# A nanobody against an Amycolatopsis VOC family protein

The surface covered by this nanobody, on a VOC family protein from Amycolatopsis, consisted of a set of strands together with neighbouring helices and loops, where hydrophobic side chains lay among charged ones. All structures and outcomes described here were computed, and none was tested experimentally.

Target sequence: MARLRDVVFDCRHPASLARFRAAALDGYEVAPYDEEELDRLRSLGFSGPEDDPSVLVEAASGPRLFFNQDLTGDSVERLVALGARVLADPEGNEFCLVIP

Starting nanobody: QVQLVESGGGSVQAGGSLRLSCAASGTISSINIYGWFRQAPGKEREGVAALFTGNGITYYADSVKGRFTVSLDNAKNTVYLQMNSLKPEDTALYYCAAMLIYTTRVTSPEFYDYWGQGTQVTVSA

Here is the predicted structure of the unmutated complex.
Amino acid sequence: MARLRDVVFDCRHPASLARFRAAALDGYEVAPYDEEELDRLRSLGFSGPEDDPSVLVEAASGPRLFFNQDLTGDSVERLVALGARVLADPEGNEFCLVIP
Amino acid sequence: QVQLVESGGGSVQAGGSLRLSCAASGTISSINIYGWFRQAPGKEREGVAALFTGNGITYYADSVKGRFTVSLDNAKNTVYLQMNSLKPEDTALYYCAAMLIYTTRVTSPEFYDYWGQGTQVTVSA
Repeated sequence: MARLRDVVFDCRHPASLARFRAAALDGYEVAPYDEEELDRLRSLGFSGPEDDPSVLVEAASGPRLFFNQDLTGDSVERLVALGARVLADPEGNEFCLVIP
Repeated sequence: QVQLVESGGGSVQAGGSLRLSCAASGTISSINIYGWFRQAPGKEREGVAALFTGNGITYYADSVKGRFTVSLDNAKNTVYLQMNSLKPEDTALYYCAAMLIYTTRVTSPEFYDYWGQGTQVTVSA
């Protein structure tokens, strides 16, 4: 039996949408940024969490939520090739359900 | 599914070079990120390099920057880790991994969906 592991949301502003959605979901929070994570972001060319093109929101249980800036090109196509479904929320933000 | 098979490990003296290979097979068109990890005895597995398949952007841990280079040969579906100027502290079991999801958290092992068996690299003083 497959279990939902990840939900990937297409959005323009990952940091702000992630904060909004985490606040609306019991037990979910934006994954913390320690110094190692901040260094990694800078190494990839981003100035900090507000510019992170992929913000993680997680809980102790349940699927991981990824807020990805402008899912385009091959990323969505790659997920669909694995059987992921492309869906939209009530505001039209697209997301993918990934089942391992 | 995806299968990853590493090769190219071995023993080398400090200052030497090795090139690791990771042959990918299966539904590899779904892979967004390849990562290289290493684990020394008694230590946690650490991410050393990653490559984004969509745009070719690479990441390197500070401990290997300037010495290691990750690359992808799309024709052979093989990821390489060129390791130059090796040091005894580079001694570890090296793993190739593949991630289906796009994320900048490329050094977090929990996001990688597929793993190779590992190849041993030993650097003697």

Residues are numbered sequentially along each chain, without an antibody numbering scheme. At the start, the binder's CDR1 loop met the target helix bearing Arg78 and Leu82, and CDR2 met the helix bearing Arg40 and Leu44. CDR3 reached both helices and covered the strands around target Phe66. Each variant was built on, and compared with, the best design so far, called the reference.

## CDR3 beside target Glu37 and Arg64

The binder mutation p.Arg105Asn was predicted to destabilize the complex. Arg105 had formed a salt bridge with target Glu37 and rested against target Leu56, whereas the variant could not be placed with confidence. Asparagine is shorter and neutral, so it probably could not replace either interaction.

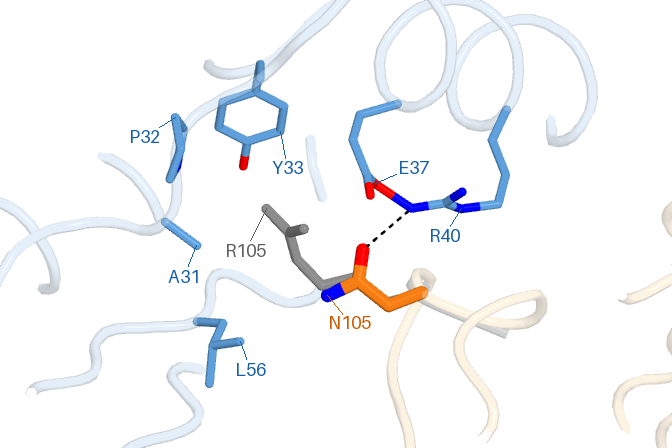
The p.Arg105Asn site, with the old side chain gray, the new one orange and target residues, including Glu37 and Leu56, blue. Only one of the repeated predictions is pictured each time, with dashes for its possible hydrogen bonds; the text follows the consensus of the predictions, so the two can differ.

At the same position, p.Arg105Gly also lowered predicted stability. No reliable pose emerged, but glycine has no side chain to pair with target Glu37, and it may also have loosened the loop.

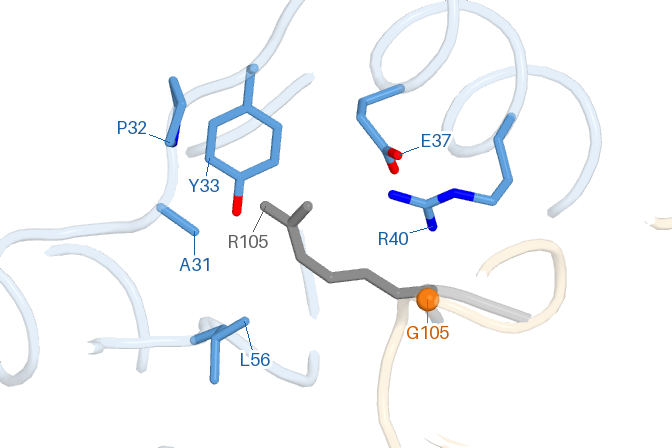
The p.Arg105Gly variant laid onto the reference pose, near target Glu37 and Leu56.

With p.Glu110Gln, predicted stability was about the same, and the reference stood. Both residues made a backbone hydrogen bond with target Arg64, suggesting that the negative charge contributed little.

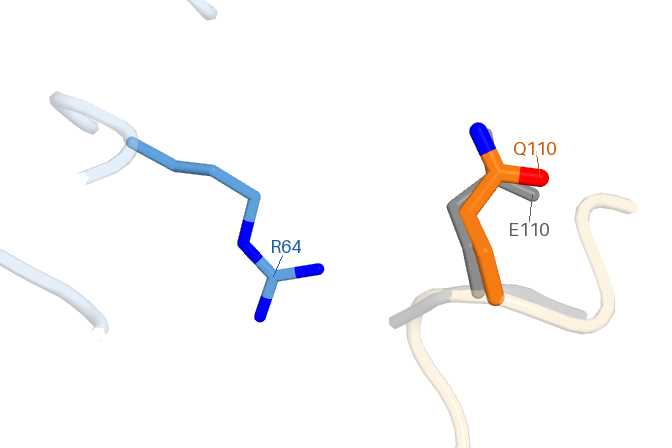
The p.Glu110Gln mutation beside target Arg64.

## The binder's loops across the helices and strands

The combination p.Ser29Pro + p.Asn32Tyr + p.Arg105Leu was predicted to destabilize the complex. Binder Asn32 and the backbone at Ser29 had hydrogen-bonded to target Arg78, and the variant's placement was uncertain. Leucine could not keep the salt bridge to target Glu37, though the rigid proline or bulky tyrosine could also have been responsible.

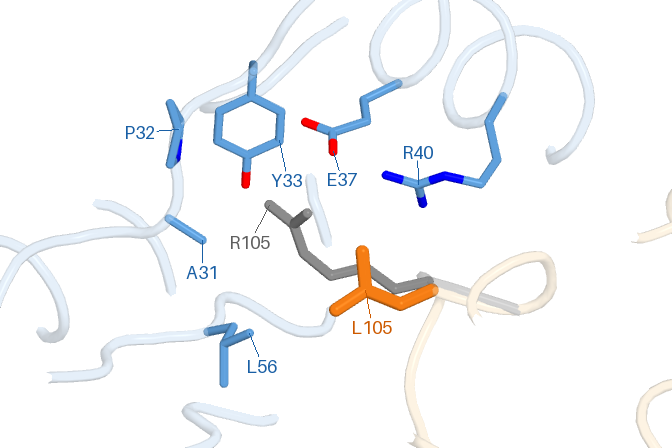
The p.Arg105Leu mutation near target Glu37, Arg40 and Leu56.

Predicted stability also fell with p.Tyr59Phe + p.Leu100Ile + p.Thr104Pro. Binder Tyr59 had lain along the target's Arg40 helix, and Leu100 against target Leu82. Binder Thr104 had nestled among target Leu41, Leu44 and Pro53 while hydrogen-bonding to Asp52. Proline lacks threonine's hydroxyl and constrains the backbone, a plausible cause that could not be isolated in this poorly defined complex.

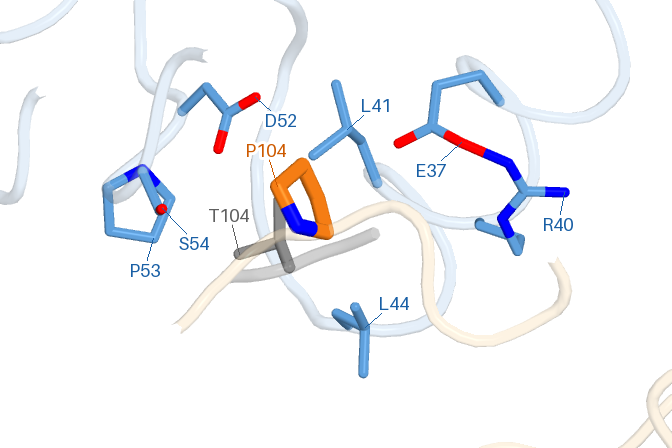
The p.Thr104Pro mutation among target Leu41, Leu44, Asp52 and Pro53.

For p.Ser30Arg + p.Ile101Pro + p.Thr103Phe, the prediction was a less stable complex. Binder Ser30 had touched target Arg78 and Leu82, while binder Ile101 and Thr103 both met target Phe66. The new contacts were unresolved, but larger side chains may have crowded these sites, or proline may have distorted CDR3.

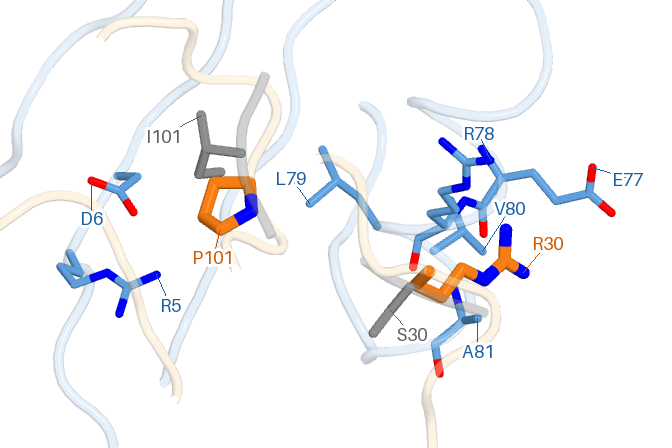
The p.Ser30Arg and p.Ile101Pro mutations laid onto the reference pose, near target Asp6, Arg78 and Leu79.

## Around target Glu58 and Arg78

The variant p.Phe111Arg left predicted stability essentially unchanged and was not kept. Phe111 had covered target Leu56, Arg64 and Phe66. Arginine retained only Leu56 of these but added a salt bridge to target Glu58. Binder Arg105 and Val106 gained contacts with target Ala31 and Arg40, respectively, while binder Glu110 lost its backbone hydrogen bond. Gains and losses apparently cancelled.

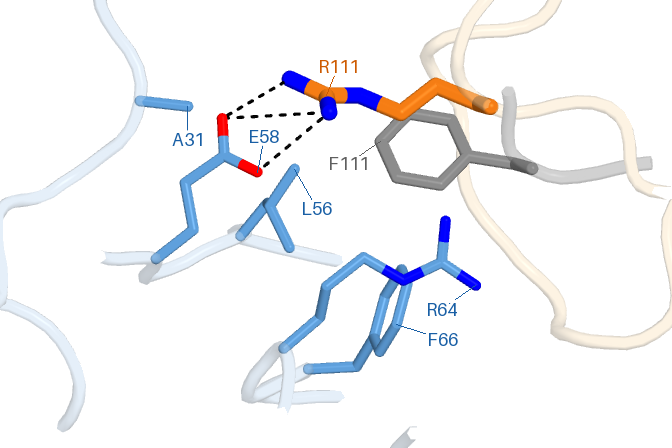
The p.Phe111Arg mutation with target Leu56, Glu58, Arg64 and Phe66.

In CDR1, p.Ser29Asp was predicted to be neutral, so the reference stayed. The backbone hydrogen bond to target Arg78 disappeared and aspartate found no lasting partner, which suggested that this bond was dispensable.

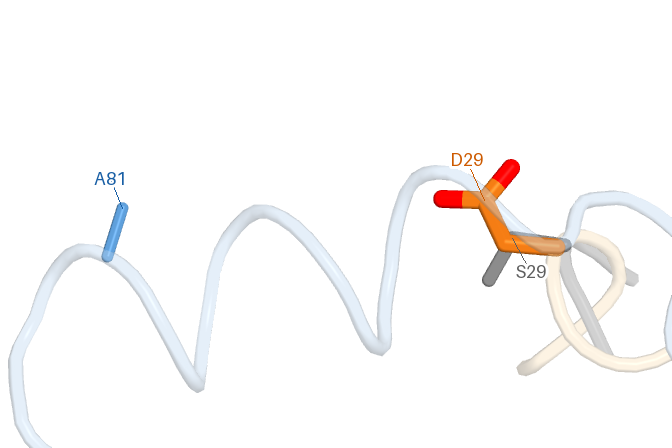
The p.Ser29Asp mutation near target Ala81.

In CDR3, p.Ser108Arg was predicted to stabilize the complex and became part of the reference. Serine had only grazed target Glu37, whereas the longer, positive arginine formed a salt bridge with target Glu58. Binder Arg105 also gained contact with target Ala31, and binder Tyr59 lost target Leu44. Unlike arginine at position 111, Arg108 reached Glu58 without sacrificing aromatic packing, which may explain the different outcome.

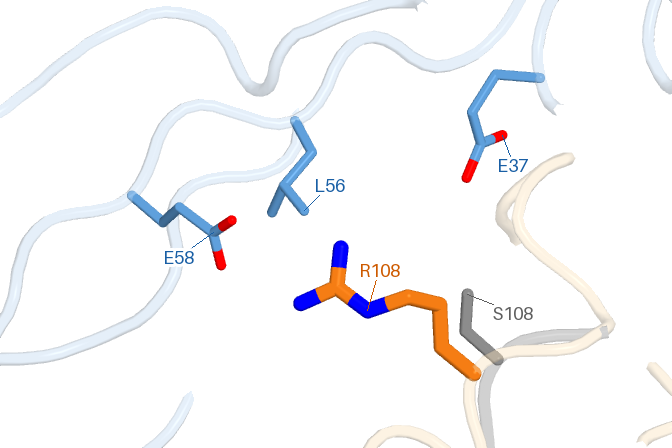
The p.Ser108Arg mutation with target Glu37, Leu56 and Glu58.

## The helices bearing target Arg40 and Leu82

On the reference now carrying Arg108, p.Tyr59Phe made no appreciable difference to predicted stability and was set aside. Either ring leaned on target Arg40, so the tyrosine hydroxyl appeared unnecessary.

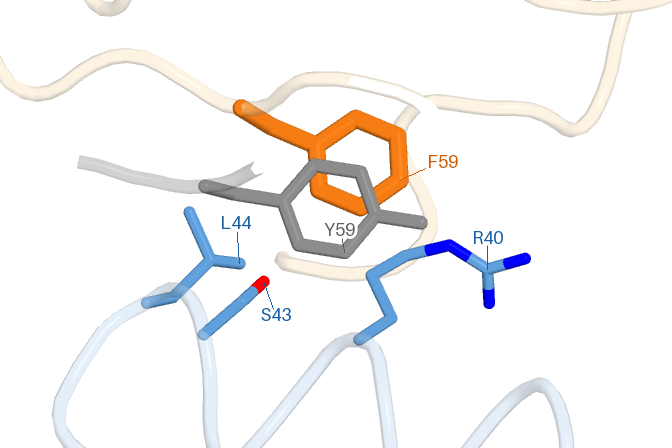
The p.Tyr59Phe mutation beside target Arg40, Ser43 and Leu44.

Together, p.Ser29Trp + p.Leu100Val + p.Val106Asp were predicted to destabilize the complex. Binder Leu100 had contacted target Leu82, while binder Ser29 and Val106 had merely brushed target Arg78 and Arg40. The shorter valine might have fallen short of Leu82, but there was no trustworthy pose, and the added bulk or charge elsewhere remained equally possible causes.

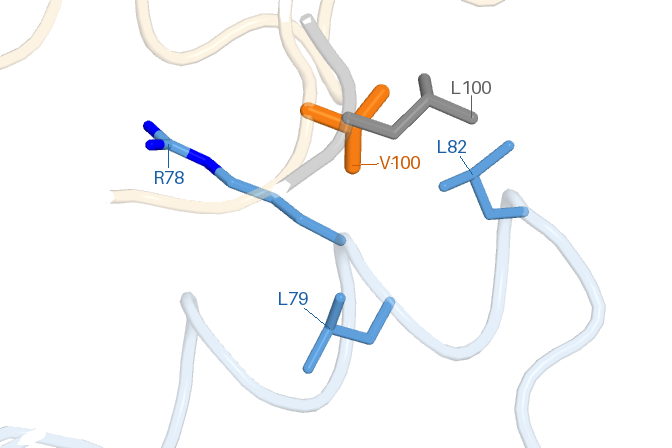
The p.Leu100Val mutation near target Arg78, Leu79 and Leu82.

The single mutation p.Leu100Arg stabilized the modelled complex and was carried forward with Arg108. Arginine preserved the contact with target Leu82, presumably through its hydrocarbon stem. However, it brought a positive charge near target Arg5, and binder Arg105 lost contact with target Leu56. These contacts did not explain the improvement.

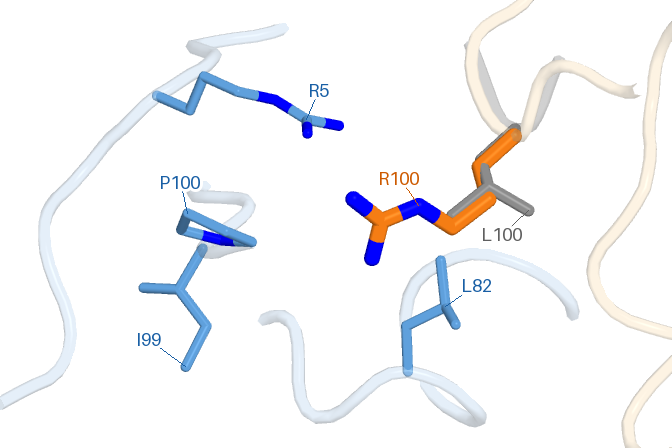
The p.Leu100Arg mutation with target Arg5, Leu82, Ile99 and Pro100.

## The strands around target Phe66

The variant p.Thr53Phe + p.Ile101Phe + p.Tyr102Gln was predicted to destabilize the complex severely. Binder Thr53 had scarcely reached target Arg78, but binder Ile101 had sat against target Asp6, Phe66 and Val98. Binder Tyr102 had lain on target Pro53 and Ser54, with backbone hydrogen bonds to Ser54 and Asn68. The variant had no dependable placement. Reshaping this closely fitted CDR3 segment was a likely cause, although the mutations were not separated.

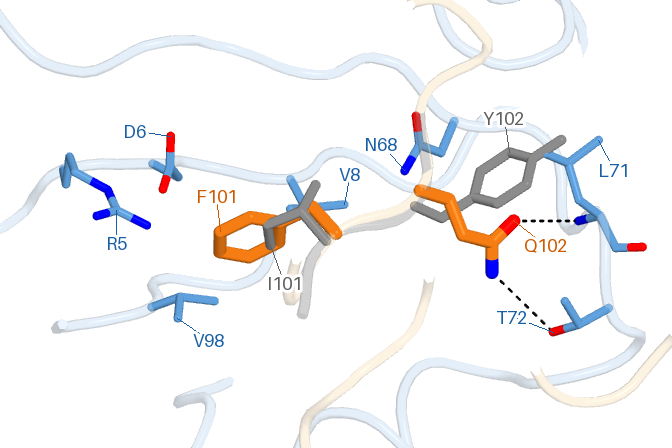
The p.Tyr102Gln and p.Ile101Phe mutations near target Asp6, Val8, Asn68 and Val98.

On its own, p.Ile101Gly caused a large predicted destabilization. Glycine removed the branched hydrocarbon that had covered target Phe66 and Val98, and the binder's position became uncertain. This pointed to Ile101 as a hydrophobic anchor, though added backbone flexibility may have contributed.

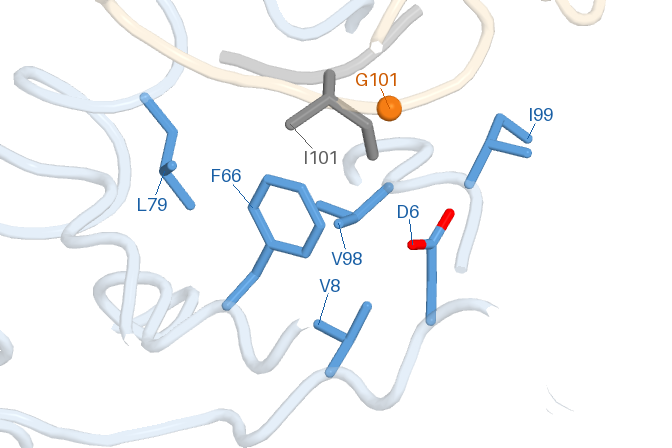
The p.Ile101Gly mutation with target Asp6, Val8, Phe66 and Val98.

With p.Ile57Asn + p.Glu110Asp + p.Phe111Leu, the complex was predicted to be more stable, and all three mutations entered the reference. Binder position 57 still only skimmed target Leu44. Asp110 kept the backbone hydrogen bond to target Arg64, and Leu111 held target Arg64 and Phe66 while releasing Leu56.

Elsewhere, binder Ile101 gained contact with target Val8, and binder Thr104 with target Phe46. A better-seated CDR3 may have outweighed the new proximity of like charges, with binder Asp110 near target Glu58 and binder Asp113 near target Asp6. No single mutation could be credited.

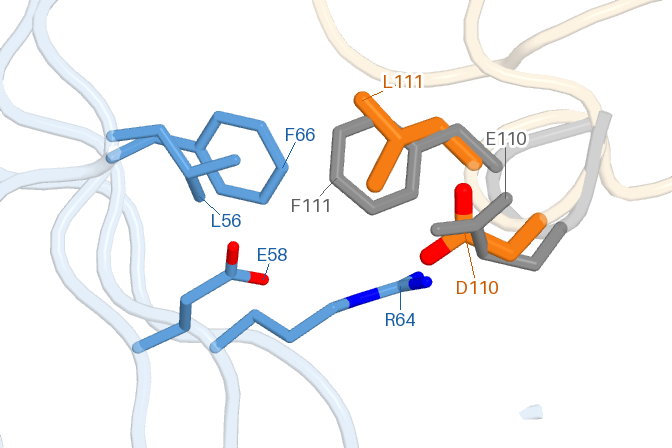
The p.Phe111Leu and p.Glu110Asp mutations with target Leu56, Glu58, Arg64 and Phe66.

## The charges at target Glu58 and Arg5

The mutation p.Asp110His was predicted to destabilize the complex sharply. Histidine kept the backbone bond to target Arg64 and replaced an apparent repulsion from target Glu58 with packing and a hydrogen bond. Yet binder Arg108 lost its salt bridge to Glu58 and bonded to the backbone of target Pro32. Binder Phe52 and Thr104 also lost target Leu44 and Phe46, respectively. Histidine may have displaced a more valuable partner from Glu58, a cost that new contacts with target Tyr33 and Arg40 apparently did not repay.

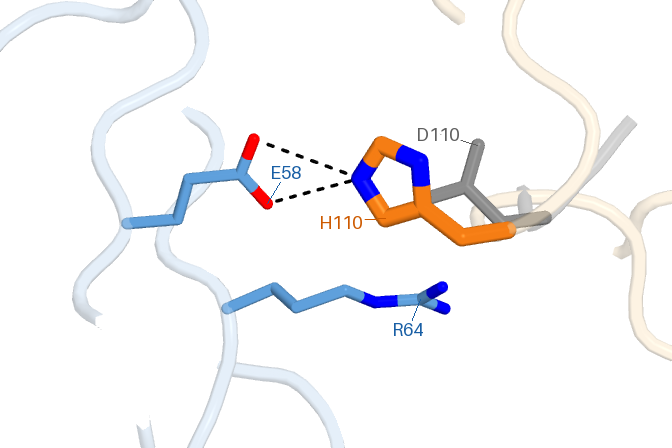
The p.Asp110His mutation beside target Glu58 and Arg64.

For p.Phe52Gln + p.Gly54Ser + p.Arg100Thr, predicted stability fell far below that of the reference. Gln52 lost the ring's contact with target Leu44, and binder Ser54 hardly reached target Arg78. Thr100 removed the like charge near target Arg5 and touched target Leu82, which Arg100 had by then left. Although CDR3 gained contacts with target Tyr33, Arg40 and Leu56, it lost Phe46, and binder Asn32 lost its hydrogen bond to Arg78. A weaker hold on both helices was a possible explanation, with each mutation's share unknown.

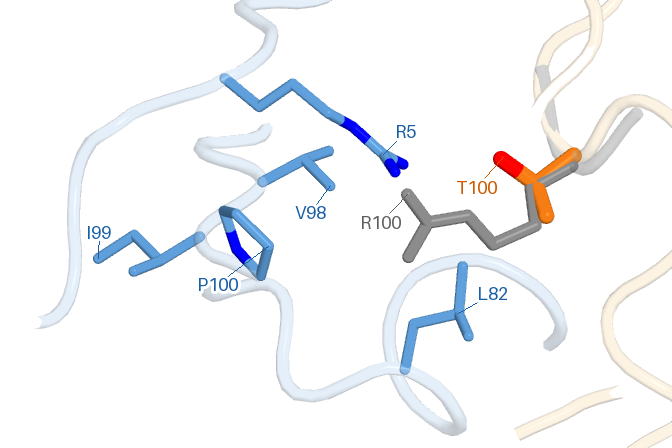
The p.Arg100Thr mutation near target Arg5, Leu82 and Val98.

## The interface as a whole

The best design carried p.Ile57Asn + p.Leu100Arg + p.Ser108Arg + p.Glu110Asp + p.Phe111Leu. It was predicted to form a far more stable complex than the starting nanobody, with moderate confidence in the modelled interface.

Final sequence: QVQLVESGGGSVQAGGSLRLSCAASGTISSINIYGWFRQAPGKEREGVAALFTGNGNTYYADSVKGRFTVSLDNAKNTVYLQMNSLKPEDTALYYCAAMRIYTTRVTRPDLYDYWGQGTQVTVSA

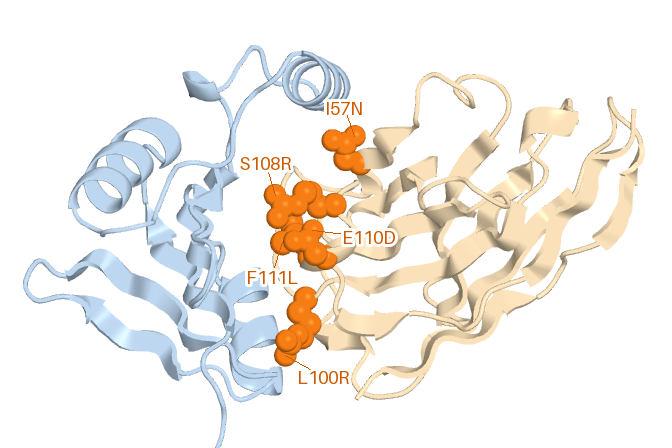
The whole final complex, with the target pale blue, the binder pale orange and side chains that differ from the start as orange spheres.

The predictions favored an interface carried by CDR3. At its centre, hydrophobic Ile101 covered target Val8 and Phe66, Tyr102 supplied packing and backbone hydrogen bonds, and Thr104 combined nonpolar contacts with a bond to target Asp52. Long, positive side chains suited binder positions 105 and 108, opposite target Glu37 and Glu58. Arginine was also preferred to leucine at position 100, for unclear reasons.

Support for binder Asn57, Asp110 and Leu111 as improvements came only as a group, and the case for keeping Asn32, Phe52, Tyr102 and Thr104 likewise rested on combined mutations. Binder positions 29 and 59 tolerated the single changes tried.

The predictions disfavored stripping the side chain from Ile101, shortening and neutralizing Arg105, or placing histidine at position 110. Every combination that introduced proline also fared worse. Removing an apparent charge repulsion was no guarantee of improvement when neighbouring contacts were lost along with it.